User: The target is the cytotoxic translational repressor of a toxin-antitoxin stability system, from the Terrabacteria group.

Target sequence: MTDRDPEPGSYRPFVAARAPGGRPANKPTYRVLVHRQYLDTWNELVDRVGITSAQQFWEHVATTPGKPPGVGSSTLLRGKHHGPKWPGYSRTIHYEISGAGRIDYQYCNDTKEGERGDAHPVVKILTIDLGSH

Starting antibody Fv, numbered sequentially along each chain: VH: DVQLQESGPSLVKPSQTLSLTCSVTGDSITYSLWSWIRKFPGNRLEYMGYVNYYGDTRYNPSLKSRISITRDTSKNQYYLDLNSVTTEDTATYYCANLIRGYWGQGTLVTVSA VL: DIVLTQSPATLSVTPGNSVSLSCRASQSVNKELHWYQQKSHESPRLLIKYASTLESGIPSRFSGSGSGTDFTLSINSVETEDFGMYFCQQSFESPKTFGGGTKLEIK

The two are predicted to dock like this:
């Protein structure tokens, strides 16, 4: 199956990200998307950083992306290159995963992107850099 | 120690489906990403695709929906089906977890009338 | 697809000497370039991941360098067990692709 060719009115170039390592304990309140460039890296996350770290990141971004994570650390990045990339989005948040790994994302609580008419909460994973783990 | 072992026929006729099994011991396949790679005569390697925890797959577009990768977590096995094979599909087939560096020993499959 | 071009195709070396193998990508793969060794009748063996990180259990005479499009695998003081095929592989963009290989052989 050739996946990830965006439909008109989609979140292009972002695609849906599924919870790593299986069904999450809590229902997500944010739609989590990943930049298409990093889809394979996203699907490899458990192998790269371990299931515990991968699931901790998921729980954080899928429920409370704008708050300090319960486990691990995140930093709101400053500077002109880290400002919101879309209306209503946060600045870039830098999440440290499993020591040397980093995931950068922005979130919006009420985006109307795509062809949906309703405001809905979204996280866009912009980059995944797991270093040389 | 983790071990991967390919099994299946060594000879397949053109137009048939090539079906292989990868048996994994020493680790669970449940939450990892598992791949198939093939090596053609002349040492050219091709990444074919993977299956993940949800059973989601991503395939090399060169295989044009001829490929299917599936799994059975109760048997700790995952599978390759390649439809409508031709002699150009003759290769050594490897199952692998590229991230963890696990490879099977490889199985040569010849496609011949 | 990202094409990885390896050179030379064959490299003859006397054991004890050092060599460098080249891999050039058709577009940037950042540091997502990995090196494998494959000896006759064996499976590929991961040597270097993410351009420069030595895989656990691999001798320190192996090292990798590069970023973007130009990458090098270096072997200091080649040993007789090092002869065989060497492949680079990128994981930056789907589909993952491999180079055509360099054969390292005894001079």
């Amino acid at each position: 199956m050739t996946d990830r060719d965006p439909e008109p009115g989609s979140y292009r170039p972002f695609v849906a990200a599924r919870a790593p390592g299986g069904r999450p304990a809590n229902k997500p309140t944010y739609r989590v998307l990943v930049h298409r460039q990093y889809l394979d890296t996203w699907n490899e996350l458990v192998d790269r950083v371990g299931i515990t770290s991968a699931q901790q990141f998921w729980e954080h971004v899928a429920t409370t992306p704008g708050k300090p994570p319960g486990v691990g650390s995140s930093t709101l990045l400053r500077g002109k290159h880290h400002g919101p990339k879309w209306p209503g989005y946060s600045r870039t948040i830098h999440y440290e995963i499993s020591g040397a790994g980093r995931i950068d994302y922005q979130y919006c609580n009420d985006t109307k992107e795509g062809e949906r008419g309703d405001a809905h909460p979204v996280v866009k994973i912009l980059t995944i850099d797991l270093g040389s783990h | 120690d983790v071990q991967l072992q390919e099994s299946g026929p060594s000879l397949v006729k053109p137009s048939q489906t090539l079906s292989l099994t990868c048996s994994v011991t020493g680790d669970s396949i449940t939450y990892s990403l598992w791949s198939w790679i093939r090596k053609f005569p002349g040492n050219r390697l091709e990444y074919m695709g993977y299956v993940n925890y949800y059973g989601d797959t991503r395939y090399n577009p060169s295989l044009k929906s001829r490929i299917s990768i599936t799994r059975d977590t109760s048997k700790n096995q995952y599978y390759l089906d390649l439809n409508s094979v031709t002699t150009e599909d003759t290769a050594t087939y490897y199952c692998a977890n590229l991230i963890r560096g696990y490879w099977g020993q490889g199985t040569l499959v010849t496609v011949s009338a | 697809d990202i094409v990885l071009t390896q050179s030379p195709a064959t490299l003859s070396v006397t054991p004890g000497n050092s060599v460098s193998l080249s891999c050039r990508a058709s577009q940037s793969v950042n540091k997502e370039l990995h090196w494998y060794q494959q000896k006759s009748h064996e499976s590929p063996r991961l040597l270097i991941k993410y351009a420069s990180t030595l895989e656990s259990g691999i001798p320190s005479r192996f090292s990798g360098s590069g970023s973007g499009t130009d990458f090098t695998l270096s072997i200091n003081s080649v040993e007789t067990e090092d002869f065989g095929m060497y492949f680079c592989q990128q994981s930056f963009e789907s589909p993952k692709t491999f180079g055509g290989g360099t054969k390292l052989e005894i001079k």

Advisor: All structures and binding outcomes here are computed predictions, untested by experiment.

User: Is the VL S94K candidate predicted to be a stronger or weaker binder than the starting design?

Advisor: Weaker. VL S94, in CDR-L3, only grazes target D40. A lysine might seem to suit that acidic neighbour, but the candidate has no reliable pose to explain the loss. The serine stays.

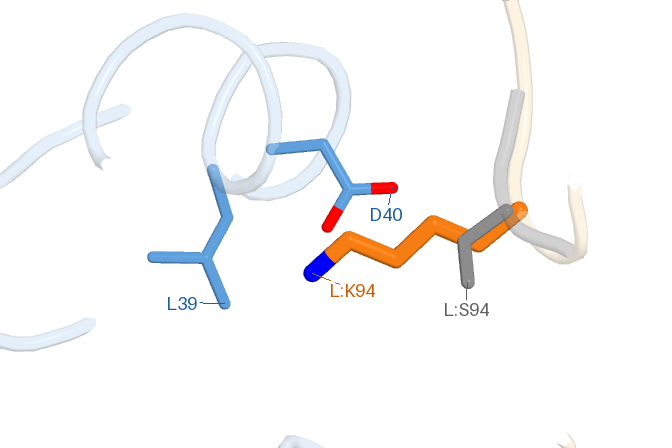
VL S94K is laid onto the earlier pose near target L39 and D40, with the old side chain gray, the new one orange and target residues blue. Each close-up shows one of several predicted models, with close polar atoms joined by dashes; the text counts only contacts that most of the models share.

User: In the model, do VH Y31F and L33V tighten or loosen the complex?

Advisor: They tighten the modelled complex, making this the best design so far. In CDR-H1, VH Y31 rests against target V46 and I51, while phenylalanine meets G21 and I51. VH V33 keeps leucine's contacts with target N43 and E44 and adds a backbone hydrogen bond to D47. A less polar ring and a smaller neighbour may fit better, despite the lost salt bridge from VL K96 to target D40, but neither change can be credited alone.

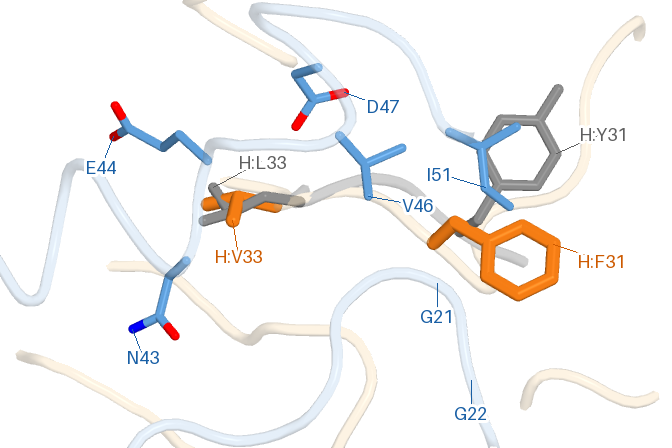
VH Y31F and L33V are shown with target G21, N43, E44, V46, D47 and I51.

User: Is a candidate with VH F31I and Y50N predicted to be worse at binding?

Advisor: Yes, far worse, and it finds no dependable pose. It gives up both the ring against target G21 and I51 and the CDR-H2 tyrosine that hydrogen-bonds to target D40 and N43. Either loss could be responsible.

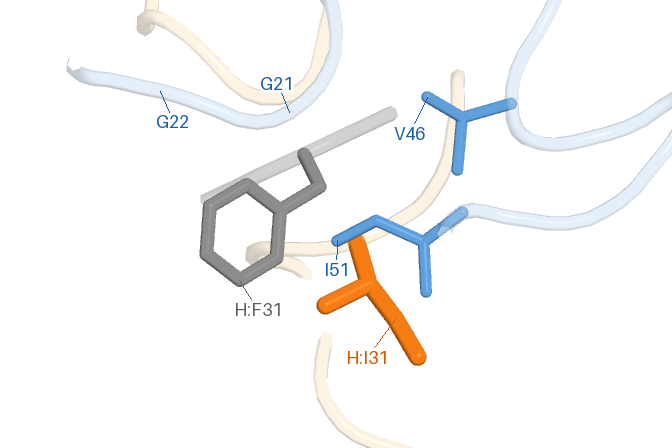
VH F31I is shown with target G21, V46 and I51.

User: If we swap in VL P95S, does the binder hold on any differently?

Advisor: Yes, it is predicted to lose much of its hold. This CDR-L3 proline has no lasting contact with the target, and the candidate cannot be placed reliably. Proline restricts the backbone, so it may shape the loop that presents VL K96.

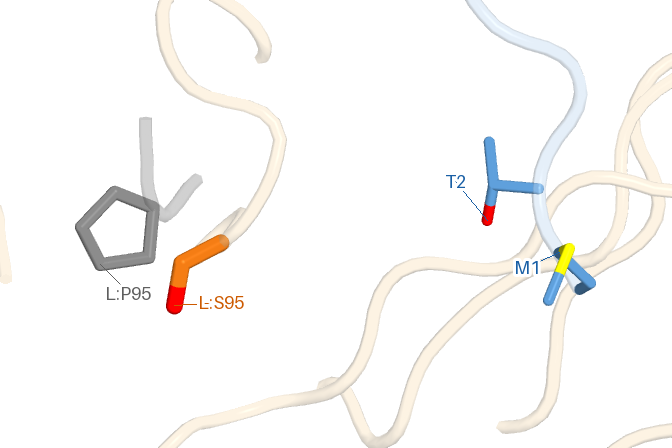
VL P95S is shown with target M1 and T2.

User: How do VH F31S and V33L rate as changes to binding?

Advisor: Most likely neutral in the prediction, so neither is kept. VH S31 gives up target G21 and I51 and just brushes D47. VH L33 retains target E44 and the backbone bond to D47, but loses N43. The pose shifts too, which may help it tolerate losing the ring.

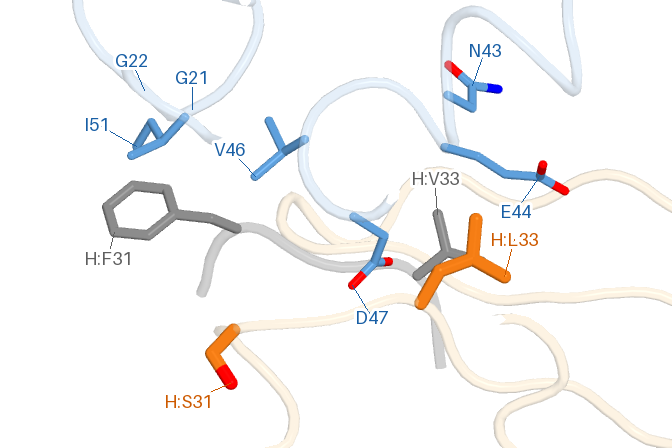
VH F31S and V33L are shown with target G21, N43, E44, D47 and I51.

User: If the best design so far acquires VH Y50S and R58N, which way does binding move?

Advisor: Sharply downward, the model suggests, with no trustworthy pose. In CDR-H2, VH Y50 hydrogen-bonds to target D40 and N43, while VH R58 lies against L39 and forms a salt bridge with D40. Two shorter, neutral side chains probably cannot replace that network.

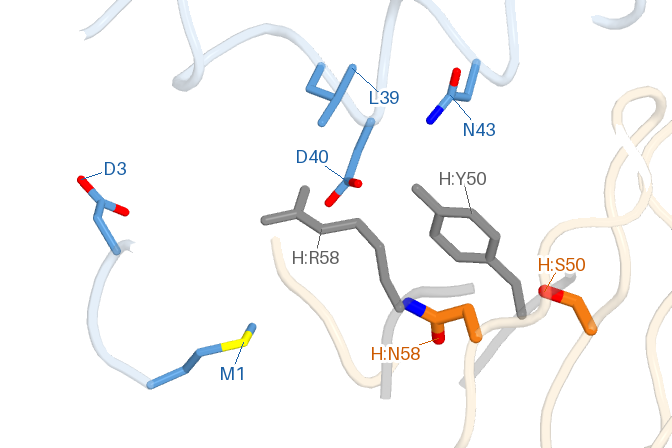
VH Y50S and R58N are shown with target L39, D40 and N43.

User: Is a candidate with VH F31Y and VL K96Y a stronger or weaker binder?

Advisor: Much weaker by prediction, and its placement is uncertain. VL K96 forms a salt bridge with target E44, which tyrosine cannot make. Since the starting design accommodates VH Y31, the lost charge is the likelier cause, though it is not tested alone.

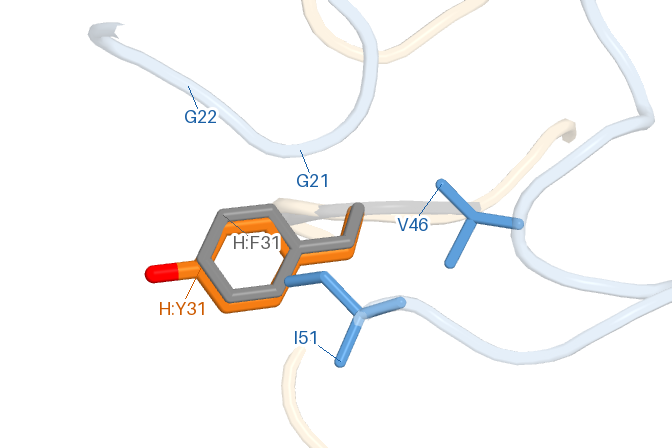
VH F31Y is shown with target G21, V46 and I51.

User: Does VH I99V tighten or loosen the modelled complex?

Advisor: It tightens it, and the change carries forward. This CDR-H3 residue sits against target E44, D47 and R48 both before and after, while VL E32 gains a salt bridge to R48. Trimming one carbon may let the surrounding interface settle better.

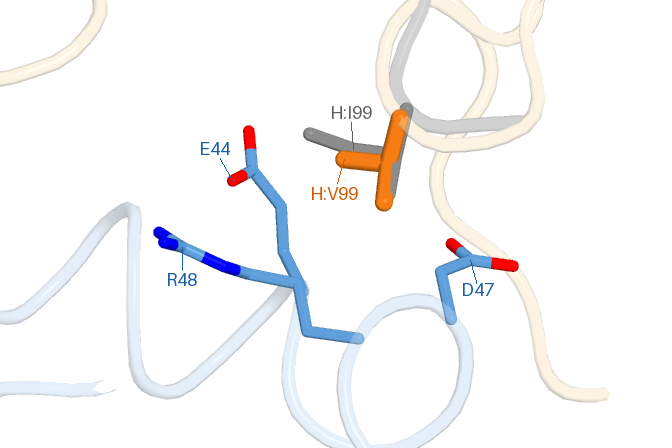
VH I99V is shown with target E44, D47 and R48.

User: Is the VH S32H candidate worse at binding than the best design so far?

Advisor: No, it is predicted to be equivalent, so serine stays. Both CDR-H1 residues hydrogen-bond to target D47, and histidine also leans against it. VH R100 loses its salt bridge to that same aspartate, so gains and losses may cancel.

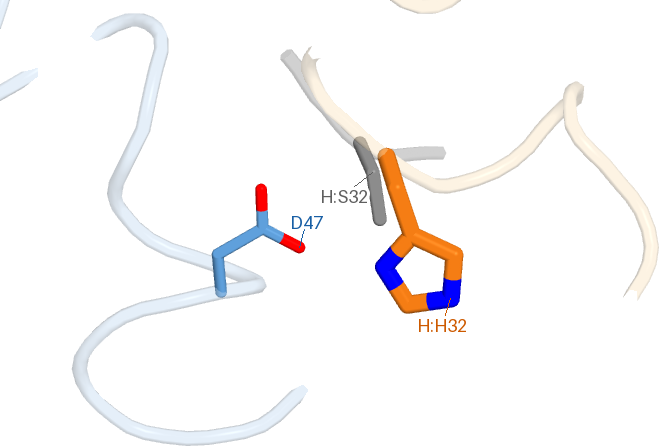
VH S32H is shown with target D47.

User: With VH Y50G swapped in, does the binder's hold change?

Advisor: Yes, its predicted hold is far poorer. Glycine loses the tyrosine's hydrogen bonds and packing with target D40 and N43, and VH R58 stops resting against L39 and D40. The tyrosine seems both to grip this helix and to support nearby contacts.

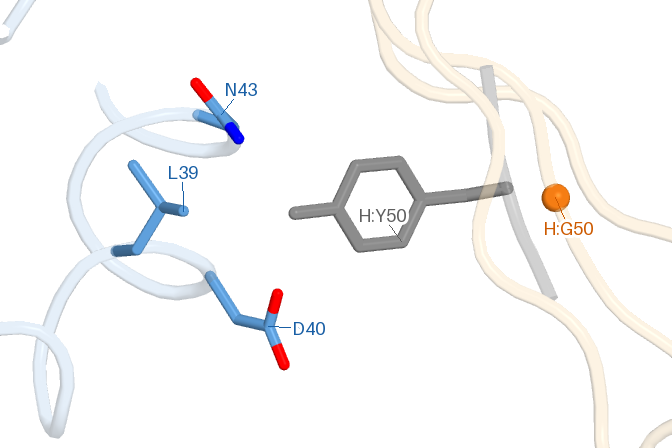
VH Y50G is shown with target L39, D40 and N43.

User: How does VH Y54I with VL E32N rate?

Advisor: Probably neutral for predicted binding, and neither is adopted. In CDR-H2, isoleucine keeps target R18 but loses the tyrosine's contacts with A19 and G22. New contacts from VH Y53 to target R18 and A19 may compensate. In CDR-L1, VL N32 drops the salt bridge to target R48, suggesting that bridge is dispensable.

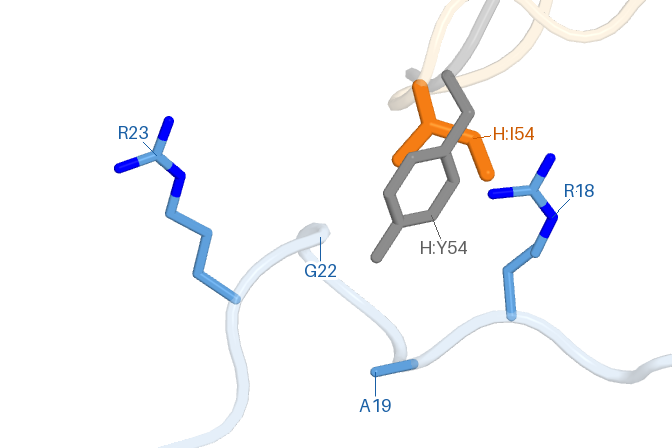
VH Y54I is shown with target R18, A19 and G22.

User: Suppose the best design so far gains VH N52L. Where does binding go?

Advisor: Upward, the model predicts, and the change is kept. The CDR-H2 asparagine hardly reaches target N43, whereas leucine nestles against it, so nonpolar bulk may fill this spot better. VL T53 also picks up target S132, although a few contacts elsewhere lapse.

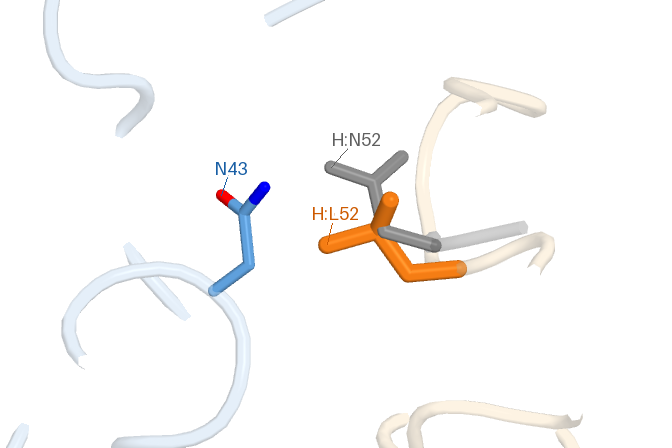
VH N52L is shown with target N43.

User: Is the VH R100L candidate a stronger or weaker binder?

Advisor: Far weaker in the prediction, with no settled pose. The CDR-H3 arginine forms a salt bridge with target D47, and leucine probably fails because it offers that carboxylate neither charge nor side-chain hydrogen bonds.

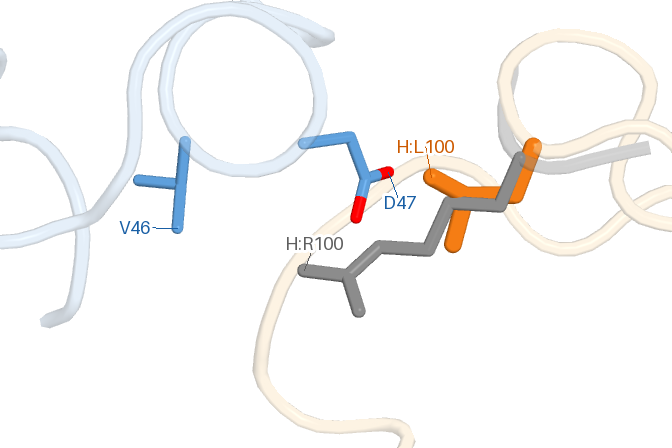
VH R100L is laid onto the earlier pose near target V46 and D47.

User: Do VH Y53F and VL Y50D tighten or loosen the computed complex?

Advisor: They loosen it. In CDR-H2, the VH ring trades target G21 for A19 while keeping P20. In CDR-L2, VL D50 hydrogen-bonds to target S132 but loses the tyrosine's bond and packing with R48, forming no salt bridge in return. That loss may be the cause, though the changes are not separated.

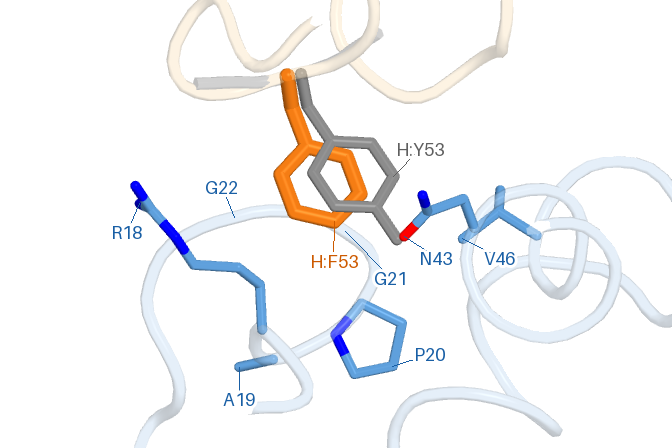
VH Y53F is shown with target A19, P20 and G21.

User: Is a candidate with VH Y54I and V99T worse at binding?

Advisor: Yes, it is predicted to be worse. VH I54 keeps target R18 but loses the backbone bonds to A19 and G22. VH T99 keeps target D47 and R48 but loses E44. Because VH Y54I is tolerated in an earlier pairing, the polar threonine is suspect, though the background differs.

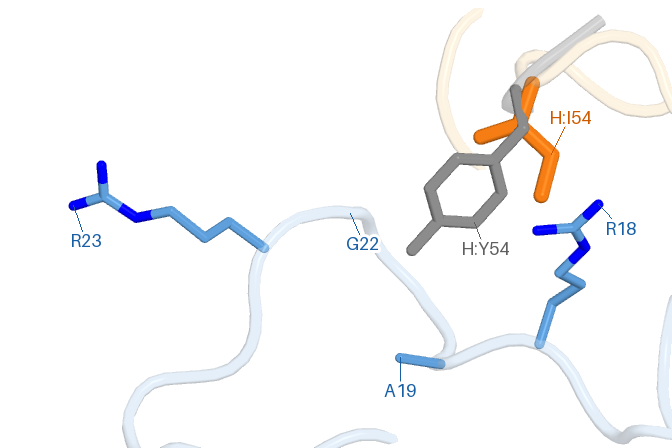
VH Y54I is shown with target R18, A19 and G22.

User: If we swap in VH D56E and R58K, is the hold any different?

Advisor: Yes, the modelled hold weakens greatly. Both CDR-H2 salt bridges survive, VH E56 with target R18 and VH K58 with target D40. However, the first position loses its packing against M1 and R18, and the second against L39 and D40. Shape apparently matters here as well as charge.

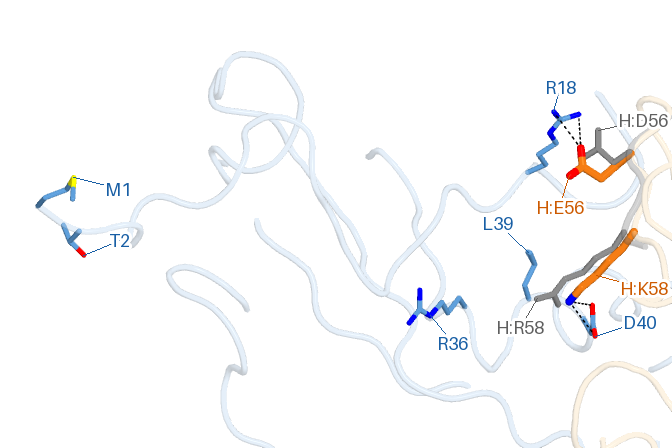
VH D56E and R58K are shown with target M1, R18, L39 and D40.

User: How does VH Y50F rate as a change to binding?

Advisor: Most likely harmful, according to the model. Without the hydroxyl, the hydrogen bonds to target D40 and N43 vanish and the ring only skims N43. A ring alone appears insufficient for this polar patch, so tyrosine stays.

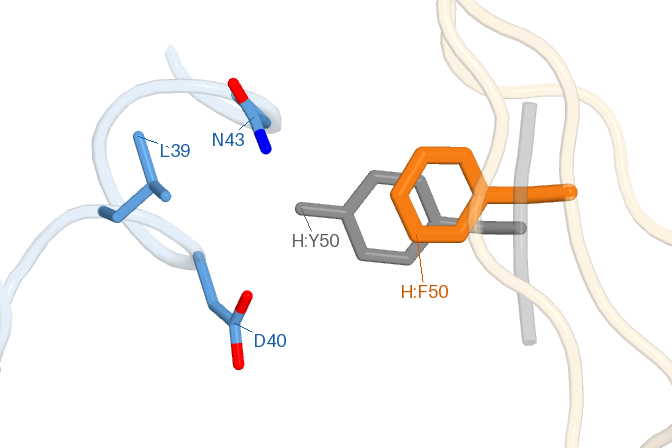
VH Y50F is shown with target L39, D40 and N43.

User: Which design is best overall?

Advisor: The one carrying VH Y31F, L33V, N52L and I99V. It is predicted to bind far better than the start, with a confidently modelled interface.

Its sequence: VH: DVQLQESGPSLVKPSQTLSLTCSVTGDSITFSVWSWIRKFPGNRLEYMGYVLYYGDTRYNPSLKSRISITRDTSKNQYYLDLNSVTTEDTATYYCANLVRGYWGQGTLVTVSA VL: DIVLTQSPATLSVTPGNSVSLSCRASQSVNKELHWYQQKSHESPRLLIKYASTLESGIPSRFSGSGSGTDFTLSINSVETEDFGMYFCQQSFESPKTFGGGTKLEIK

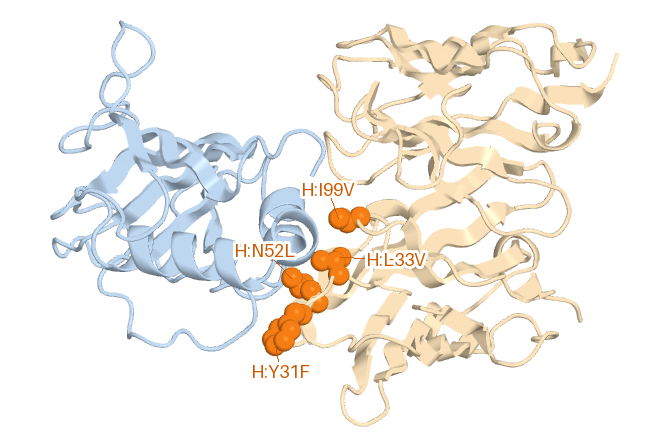
The whole final complex shows the target in pale blue and the binder in pale orange, with side chains that differ from the start as orange spheres.

User: What does this target want from a binder?

Advisor: The predictions favor positive charges and hydrogen-bond donors along its acidic helix: VH R58 at target D40, VL K96 at D40 and E44, and VH R100 and S32 at D47. VH Y50 seems to need both its ring and its hydroxyl for target D40 and N43. Around that core, VH Y53, Y54 and D56 meet the target's R18 to G22 loop, and VL Y50 covers target R48 and S132.

They also favor well-sized nonpolar side chains: leucine at VH 52, valine at VH 99, and phenylalanine at VH 31 paired with valine at VH 33, although serine with leucine fares about as well there.

They argue against replacing VH Y50, VH R100 or VL P95, and against lysine at VL 94. Paired changes also caution against disturbing VL Y50 or K96, making VH 99 polar, or exchanging VH D56 and R58 for residues that keep only their charge.